# Side-chain choices in a minibinder for acyl carrier protein

The target is acyl carrier protein from Bacillota, which carries growing acyl chains during fatty acid synthesis.

Target sequence: MQEFFEIVRKILAEQLSRDESEITMESTFEELEADSIDIVEMIMALEDIYNLEFPEDDLEDYSNLGDLVKALYEYLQQVQK

The site is largely helical, with hydrophobic I37, V40, I43, M44 and L59 amid acidic residues running from D35 to D61.

Starting binder: SPEESRRIFDRVRDTLRDIFNEILRELDELRRRGVSKEITKEMEKEAFKILANILRAVNKTFKALN

Predicted structure:
């Protein structure tokens, strides 16, 4: 989980031109000024890293980063089994 | 080329963002005219899935070419 979040943080920081320190598990997408398309782009970057596709339900409406990160991480653990 | 693929991807992403924002505005208008929040939310979810899948398909194609 912590290592996965660090990867997510780096991707978002670069994508949004923000410092990594501005991004936490409690961050809201509104605070980050990230829209739905920014979220899709982040997810696709993760798909490239892990060489897989996340479920479409994981692309849905999340208000904060932590909930999305948890959902993506749970899927990664499921696929490894 | 990777640089050309990236530029095309960025154009597609920006176009999809514009389209999605237009859809959101139309859904807000429908809600103001009395269409239920449940119906407009479902429409929003379906539109988002379609646009996300388009972008994913574009990304896969460019990965295959590079």
């Amino acid at each position: 989980m912590q290592e996965f979040f660090e990867i997510v943080r780096k991707i978002l920081a670069e994508q949004l031109s923000r410092d990594e320190s501005e991004i936490t598990m409690e961050s809201t997408f509104e605070e980050l000024e990230a829209d739905s398309i920014d979220i899709v782009e982040m997810i696709m970057a993760l798909e490239d890293i892990y060489n897989l596709e996340f479920p479409e339900d994981d692309l849905e409406d999340y208000s904060n980063l932590g909930d999305l990160v948890k959902a993506l991480y749970e899927y990664l653990q499921q696929v490894q089994k | 080329s990777p640089e050309e693929s990236r530029r095309i991807f960025d154009r597609v992403r920006d176009t999809l963002r514009d389209i999605f924002n237009e859809i959101l505005r139309e859904l807000d208008e429908l809600r103001r005219r009395g269409v239920s929040k449940e119906i407009t939310k479902e429409m929003e979810k379906e539109a988002f899935k379609i646009l996300a899948n388009i972008l994913r398909a574009v990304n896969k194609t460019f990965k295959a070419l590079n």

This 66-residue minibinder meets the site with two helices. Each variant mutates the incumbent, the best binder so far. All structures, gains, losses and ties here are computed, not measured.

## K41->G

Is the K41->G variant predicted to bind more tightly than the incumbent?

Result: No, about as tightly. Glycine removes a salt bridge from helix 2 to target D61, which seems dispensable. The starting design stays.

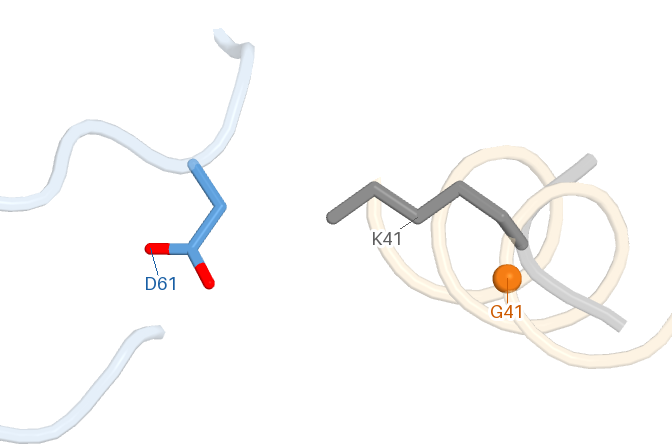
K41->G near target D61, with the old side chain gray, the new orange and target residues blue. Here and below, any dashes link polar atoms that lie close in one sampled model; the text counts only contacts that most of the models share.

## K49->R

Is K49->R harmful or helpful to predicted binding?

Result: Neither, apparently. Either positive side chain pairs with target E60 from helix 2. Lysine stays.

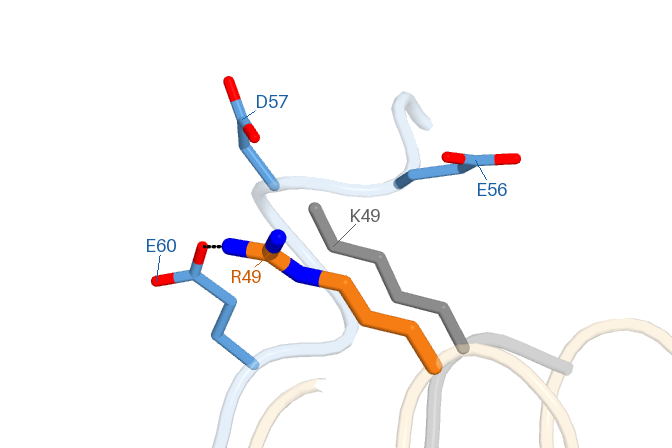
K49->R with target E56, D57 and E60.

## R56->K

Is the R56->K variant expected to bind worse than the incumbent?

Result: No, they're comparable. On helix 2, lysine keeps the salt bridge to target E47. It gives up target E53 and a hydrogen bond to the F54 backbone, but reaches target M44 and pairs with E56, which may compensate. Arginine stays.

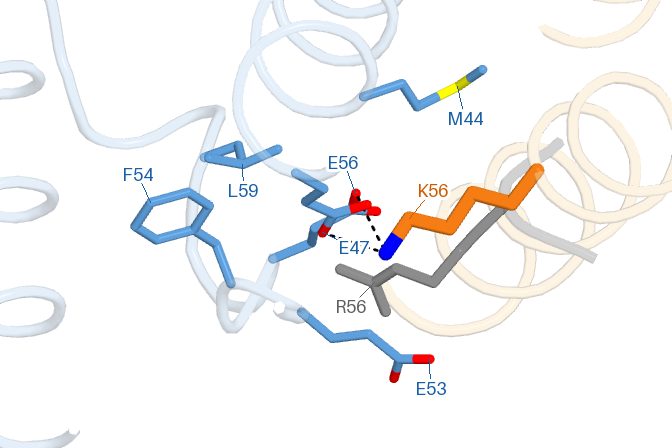
R56->K with target M44, E47, E53, F54 and E56.

## A52->F

Does A52->F make the binder less effective in the model?

Result: No, more effective. Alanine, midway along helix 2, touches only target V40. Phenylalanine also reaches target I43, M44, E56 and L59, probably burying hydrophobic surface that alanine leaves uncovered. This variant becomes the incumbent.

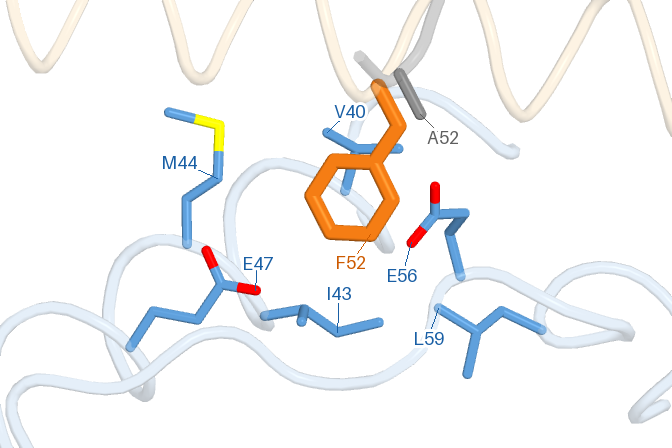
A52->F with target V40, I43, M44, E56 and L59.

## F48->L

How does F48->L rate as a change to predicted binding?

Result: Beneficial, most likely. One turn from binder F52, leucine rests against the same target residues as phenylalanine: S36, V40, L59 and E60. The contacts do not explain the gain. L48 is carried forward with F52.

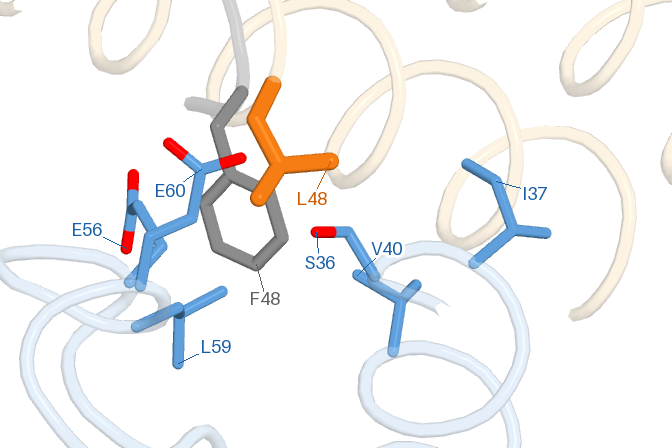
F48->L with target S36, V40, L59 and E60.

## F9->N + R56->Q

Is the F9->N + R56->Q variant predicted to bind more tightly than the incumbent?

Result: No, far less tightly. On helix 1, F9 lies against target E41 and M44, whereas the smaller, polar asparagine makes no lasting contact. Binder Q56 hydrogen-bonds to target E47 and the F54 backbone but loses the salt bridges to target E47, E53 and E56. Either loss could matter, and neither mutation is kept.

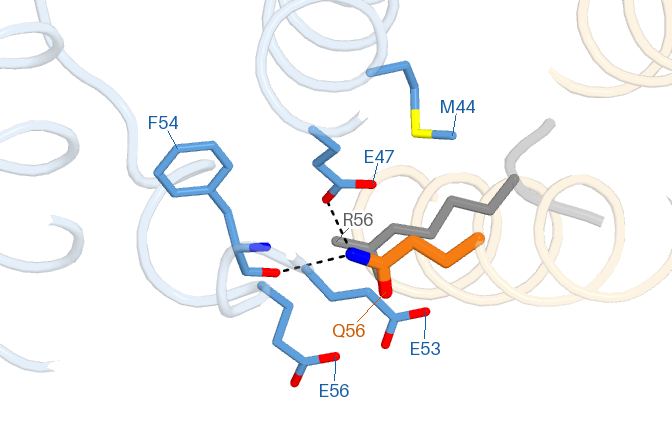
R56->Q with target M44, E47, E53, F54 and E56.

## E44->N + K49->N

Is E44->N + K49->N harmful or helpful to modelled binding?

Result: Harmful, apparently. On helix 2, N44 replaces a like-charge approach to target E60 with a hydrogen bond, while binder N49 loses the salt bridge to target D57. The lost attraction may outweigh the relief, though the effects are not separated. Both are dropped.

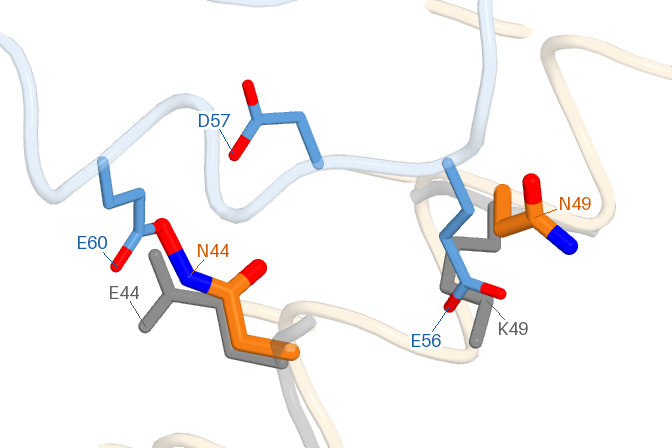
E44->N + K49->N with target E56, D57 and E60.

## F52->Y

Is the F52->Y variant expected to bind worse than the incumbent?

Result: Yes, worse. Tyrosine keeps the ring's contacts and adds a hydrogen bond to target E47. That bond may not repay the cost of stripping water from a hydroxyl in hydrophobic surroundings. Phenylalanine stays.

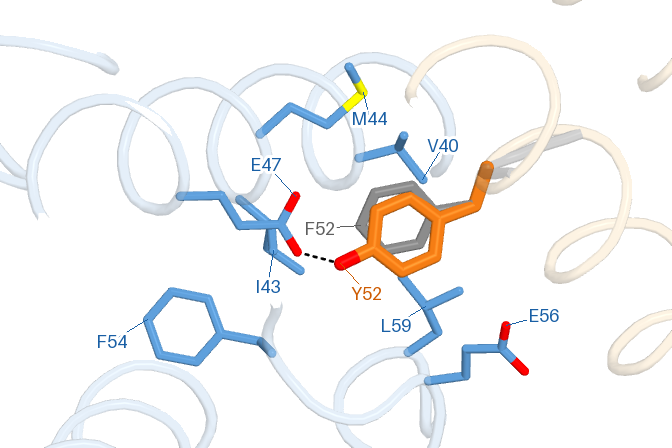
F52->Y with target V40, I43, M44, E47 and L59.

## K49->R + N53->R

Does K49->R + N53->R make the binder less effective in the model?

Result: Yes, less effective. Binder R49 keeps the salt bridge to target D57, and R53, a turn along, replaces a hydrogen bond to target E56 with a salt bridge. Elsewhere, bridges to target E41 and E60 disappear. K49->R alone is neutral in the starting design, so the trouble may be R53 or crowding between the arginines. Neither is kept.

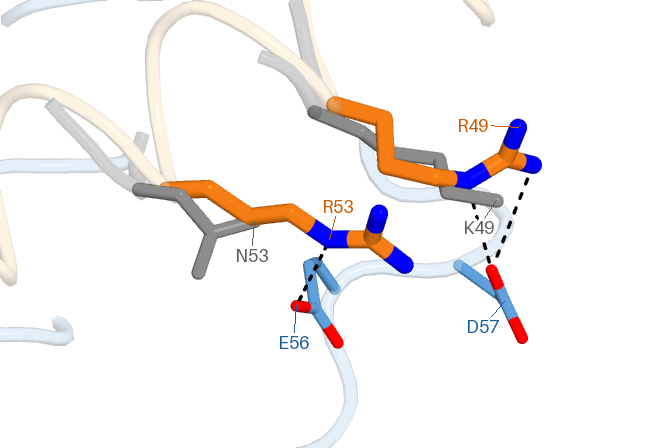
K49->R + N53->R with target E56 and D57.

## R56->P + K60->M

How does R56->P + K60->M rate as a change to predicted binding?

Result: Very harmful, most likely. In the incumbent, R56 pairs with target E47, E53 and E56, and binder K60 with target E53. The variant cannot be placed reliably on the target, so its contacts are unknown. Both charges are gone, and proline probably distorts helix 2. The incumbent stands.

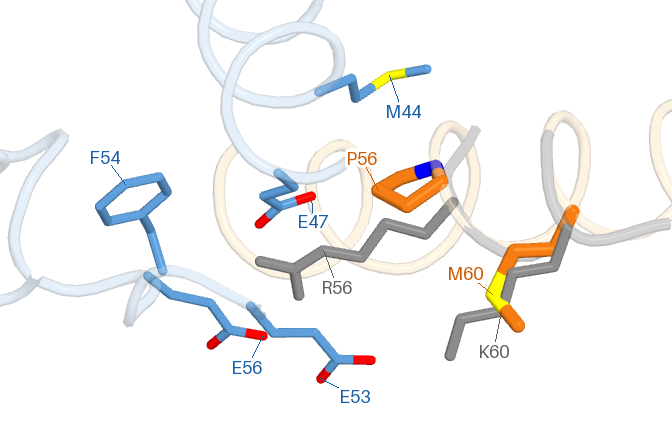
R56->P + K60->M with target E47, E53, F54 and E56.

## F20->K

Is the F20->K variant predicted to bind more tightly than the incumbent?

Result: No, less tightly. On helix 1, F20 only grazes target S36 and E60, while lysine pairs with target D35 and touches I37. These contacts do not explain the decline; perhaps the ring supports the binder's own fold. Phenylalanine stays.

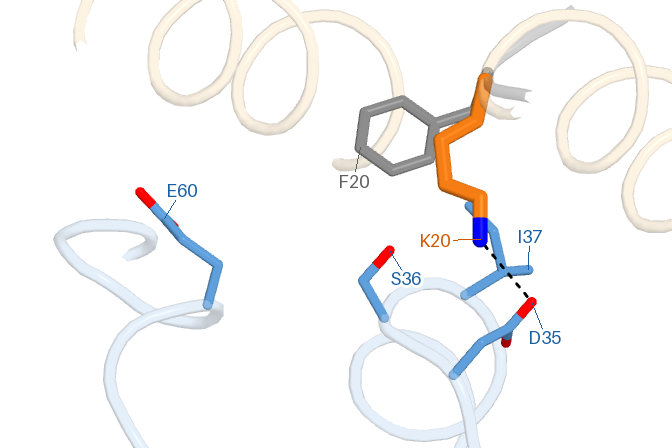
F20->K with target D35, S36, I37 and E60.

## K45->Y + F52->K

Is K45->Y + F52->K harmful or helpful to modelled binding?

Result: Very harmful, apparently. On helix 2, Y45 trades salt bridges to target D58 and D61 for contact with target L59 and hydrogen bonds to the E56 and D57 backbone. Binder K52 pairs with target E47 but leaves I43 and M44. A charge on the hydrophobic patch is plausibly costly, though either mutation may contribute. Both are dropped.

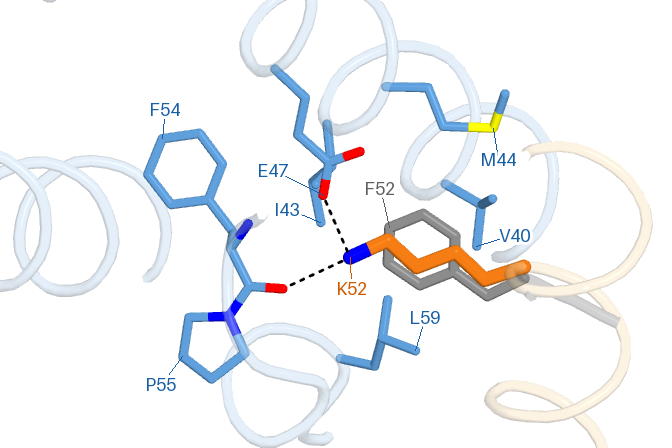
F52->K with target V40, I43, M44, E47, F54 and L59.

## F52->A

Is the F52->A variant expected to bind worse than the incumbent?

Result: Yes, worse. Contact shrinks back to target V40 alone, suggesting that the ring's broad coverage still matters with binder L48 present. Phenylalanine stays.

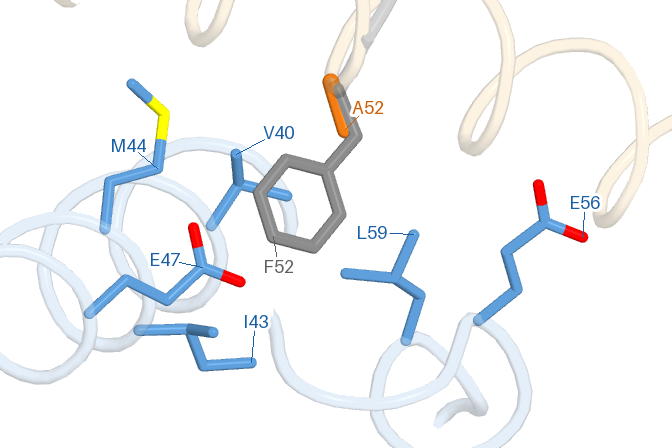
F52->A with target V40, I43, M44 and L59.

## N59->H

Does N59->H make the binder less effective in the model?

Result: No, about equally effective. Near the end of helix 2, histidine preserves asparagine's contact with target M44 and hydrogen bond to target D48. Extra packing against D48 brings no evident benefit, and asparagine stays.

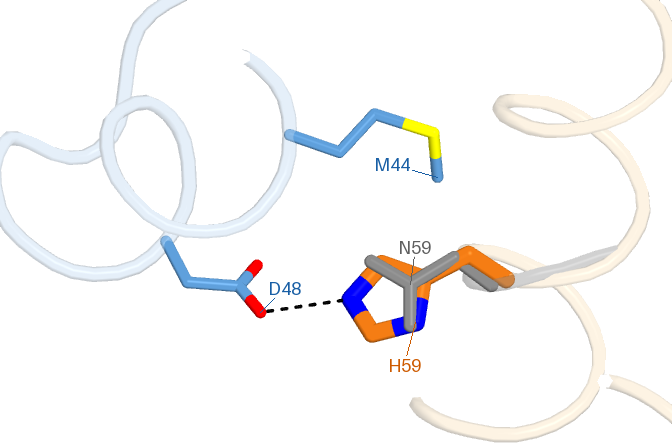
N59->H with target M44 and D48.

## L51->I + F62->L

How does L51->I + F62->L rate as a change to predicted binding?

Result: Beneficial, most likely. Neither original helix 2 residue touches the target consistently. Afterwards, binder I51 just brushes target I37, and binder L62 remains clear. Binder F20 now settles against target I37, while binder K60 loses its bridge to target E53. Subtle repacking of the helices may be responsible, but neither mutation can be credited alone. Both enter the incumbent.

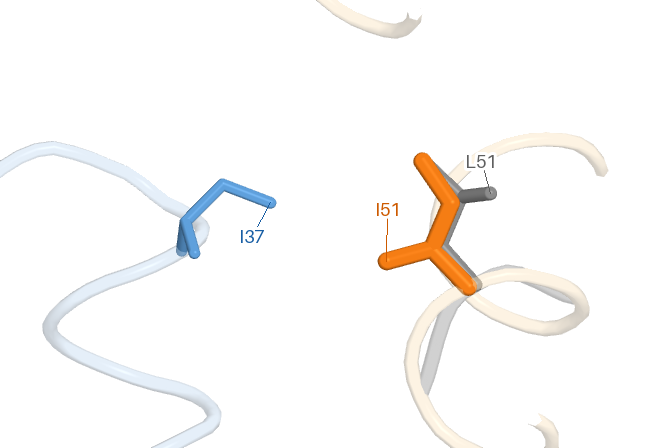
L51->I with target I37.

## R17->M + N53->I

Is the R17->M + N53->I variant predicted to bind more tightly than the incumbent?

Result: No, far less tightly. On helix 1, methionine still touches target I37 but loses arginine's salt bridges to target D35 and D38. Isoleucine touches target E56 but cannot supply asparagine's hydrogen bond. Both mutations may leave acidic groups poorly partnered, and neither is kept.

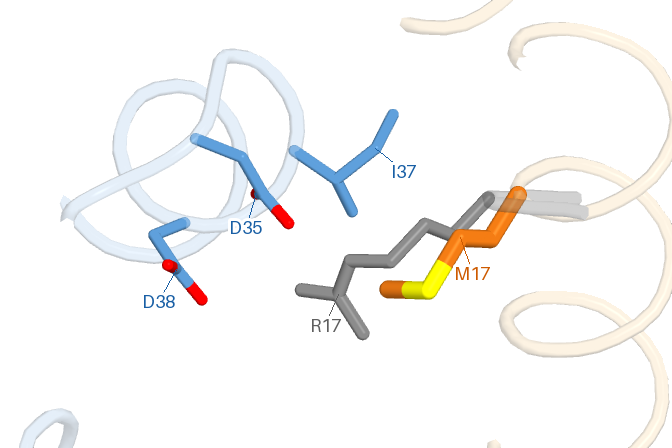
R17->M with target D35, I37 and D38.

## N59->Y

Is N59->Y harmful or helpful to predicted binding?

Result: Neither, apparently. Like asparagine and histidine, tyrosine touches target M44 and hydrogen-bonds to target D48, so this position seems tolerant of size. Asparagine stays.

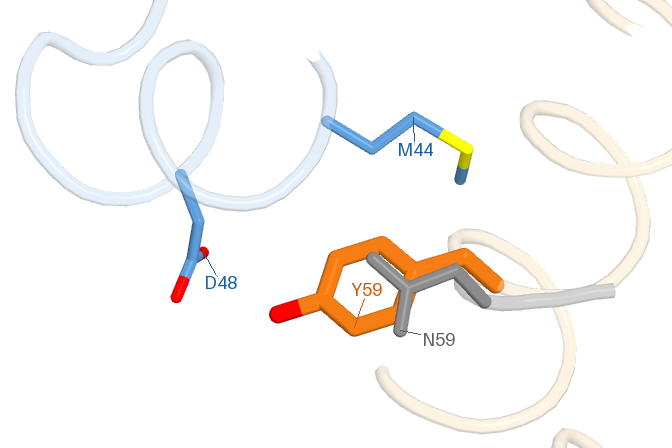
N59->Y with target M44 and D48.

## The preferred design and what the target wants

The best design carries F48->L + L51->I + A52->F + F62->L and is predicted to bind far better than the start.

Final sequence: SPEESRRIFDRVRDTLRDIFNEILRELDELRRRGVSKEITKEMEKEALKIIFNILRAVNKTLKALN

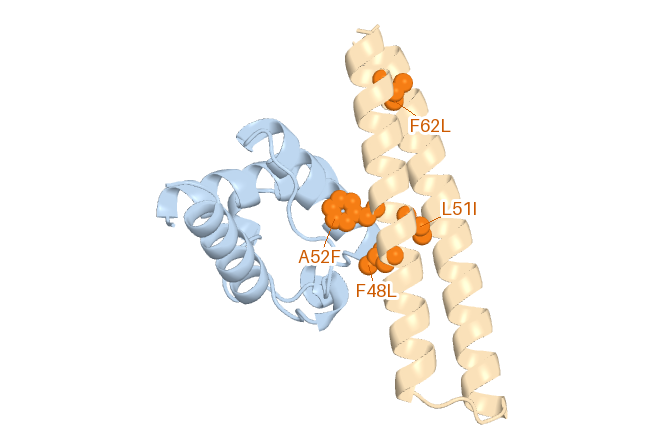
The final complex, with the target pale blue, the binder pale orange and side chains that differ from the start as orange spheres.

The predictions favor a hydrophobic center surrounded by positive and polar groups. At binder position 52, phenylalanine covers target V40, I43, M44 and L59 and outperforms both alanine and tyrosine. Leucine is preferred to phenylalanine at 48, and phenylalanine to lysine at 20. Binder I51 and L62 are favored as a pair.

Around this center, the predictions favor keeping binder F9 against target M44, binder N53 bonded to target E56, and positive side chains at binder positions 17, 45, 49 and 56 facing the acidic rim, although that evidence comes from paired mutations. In the starting design, lysine and arginine serve equally at 49 or 56, and binder K41 is dispensable. Position 59 accepts several hydrogen-bonding side chains.

The predictions argue against small, polar or charged residues at 52, and probably against proline within helix 2 or stripping charge from the rim. An added hydrogen bond or salt bridge is not enough to justify a mutation, since several variants gain one and are still predicted to bind worse.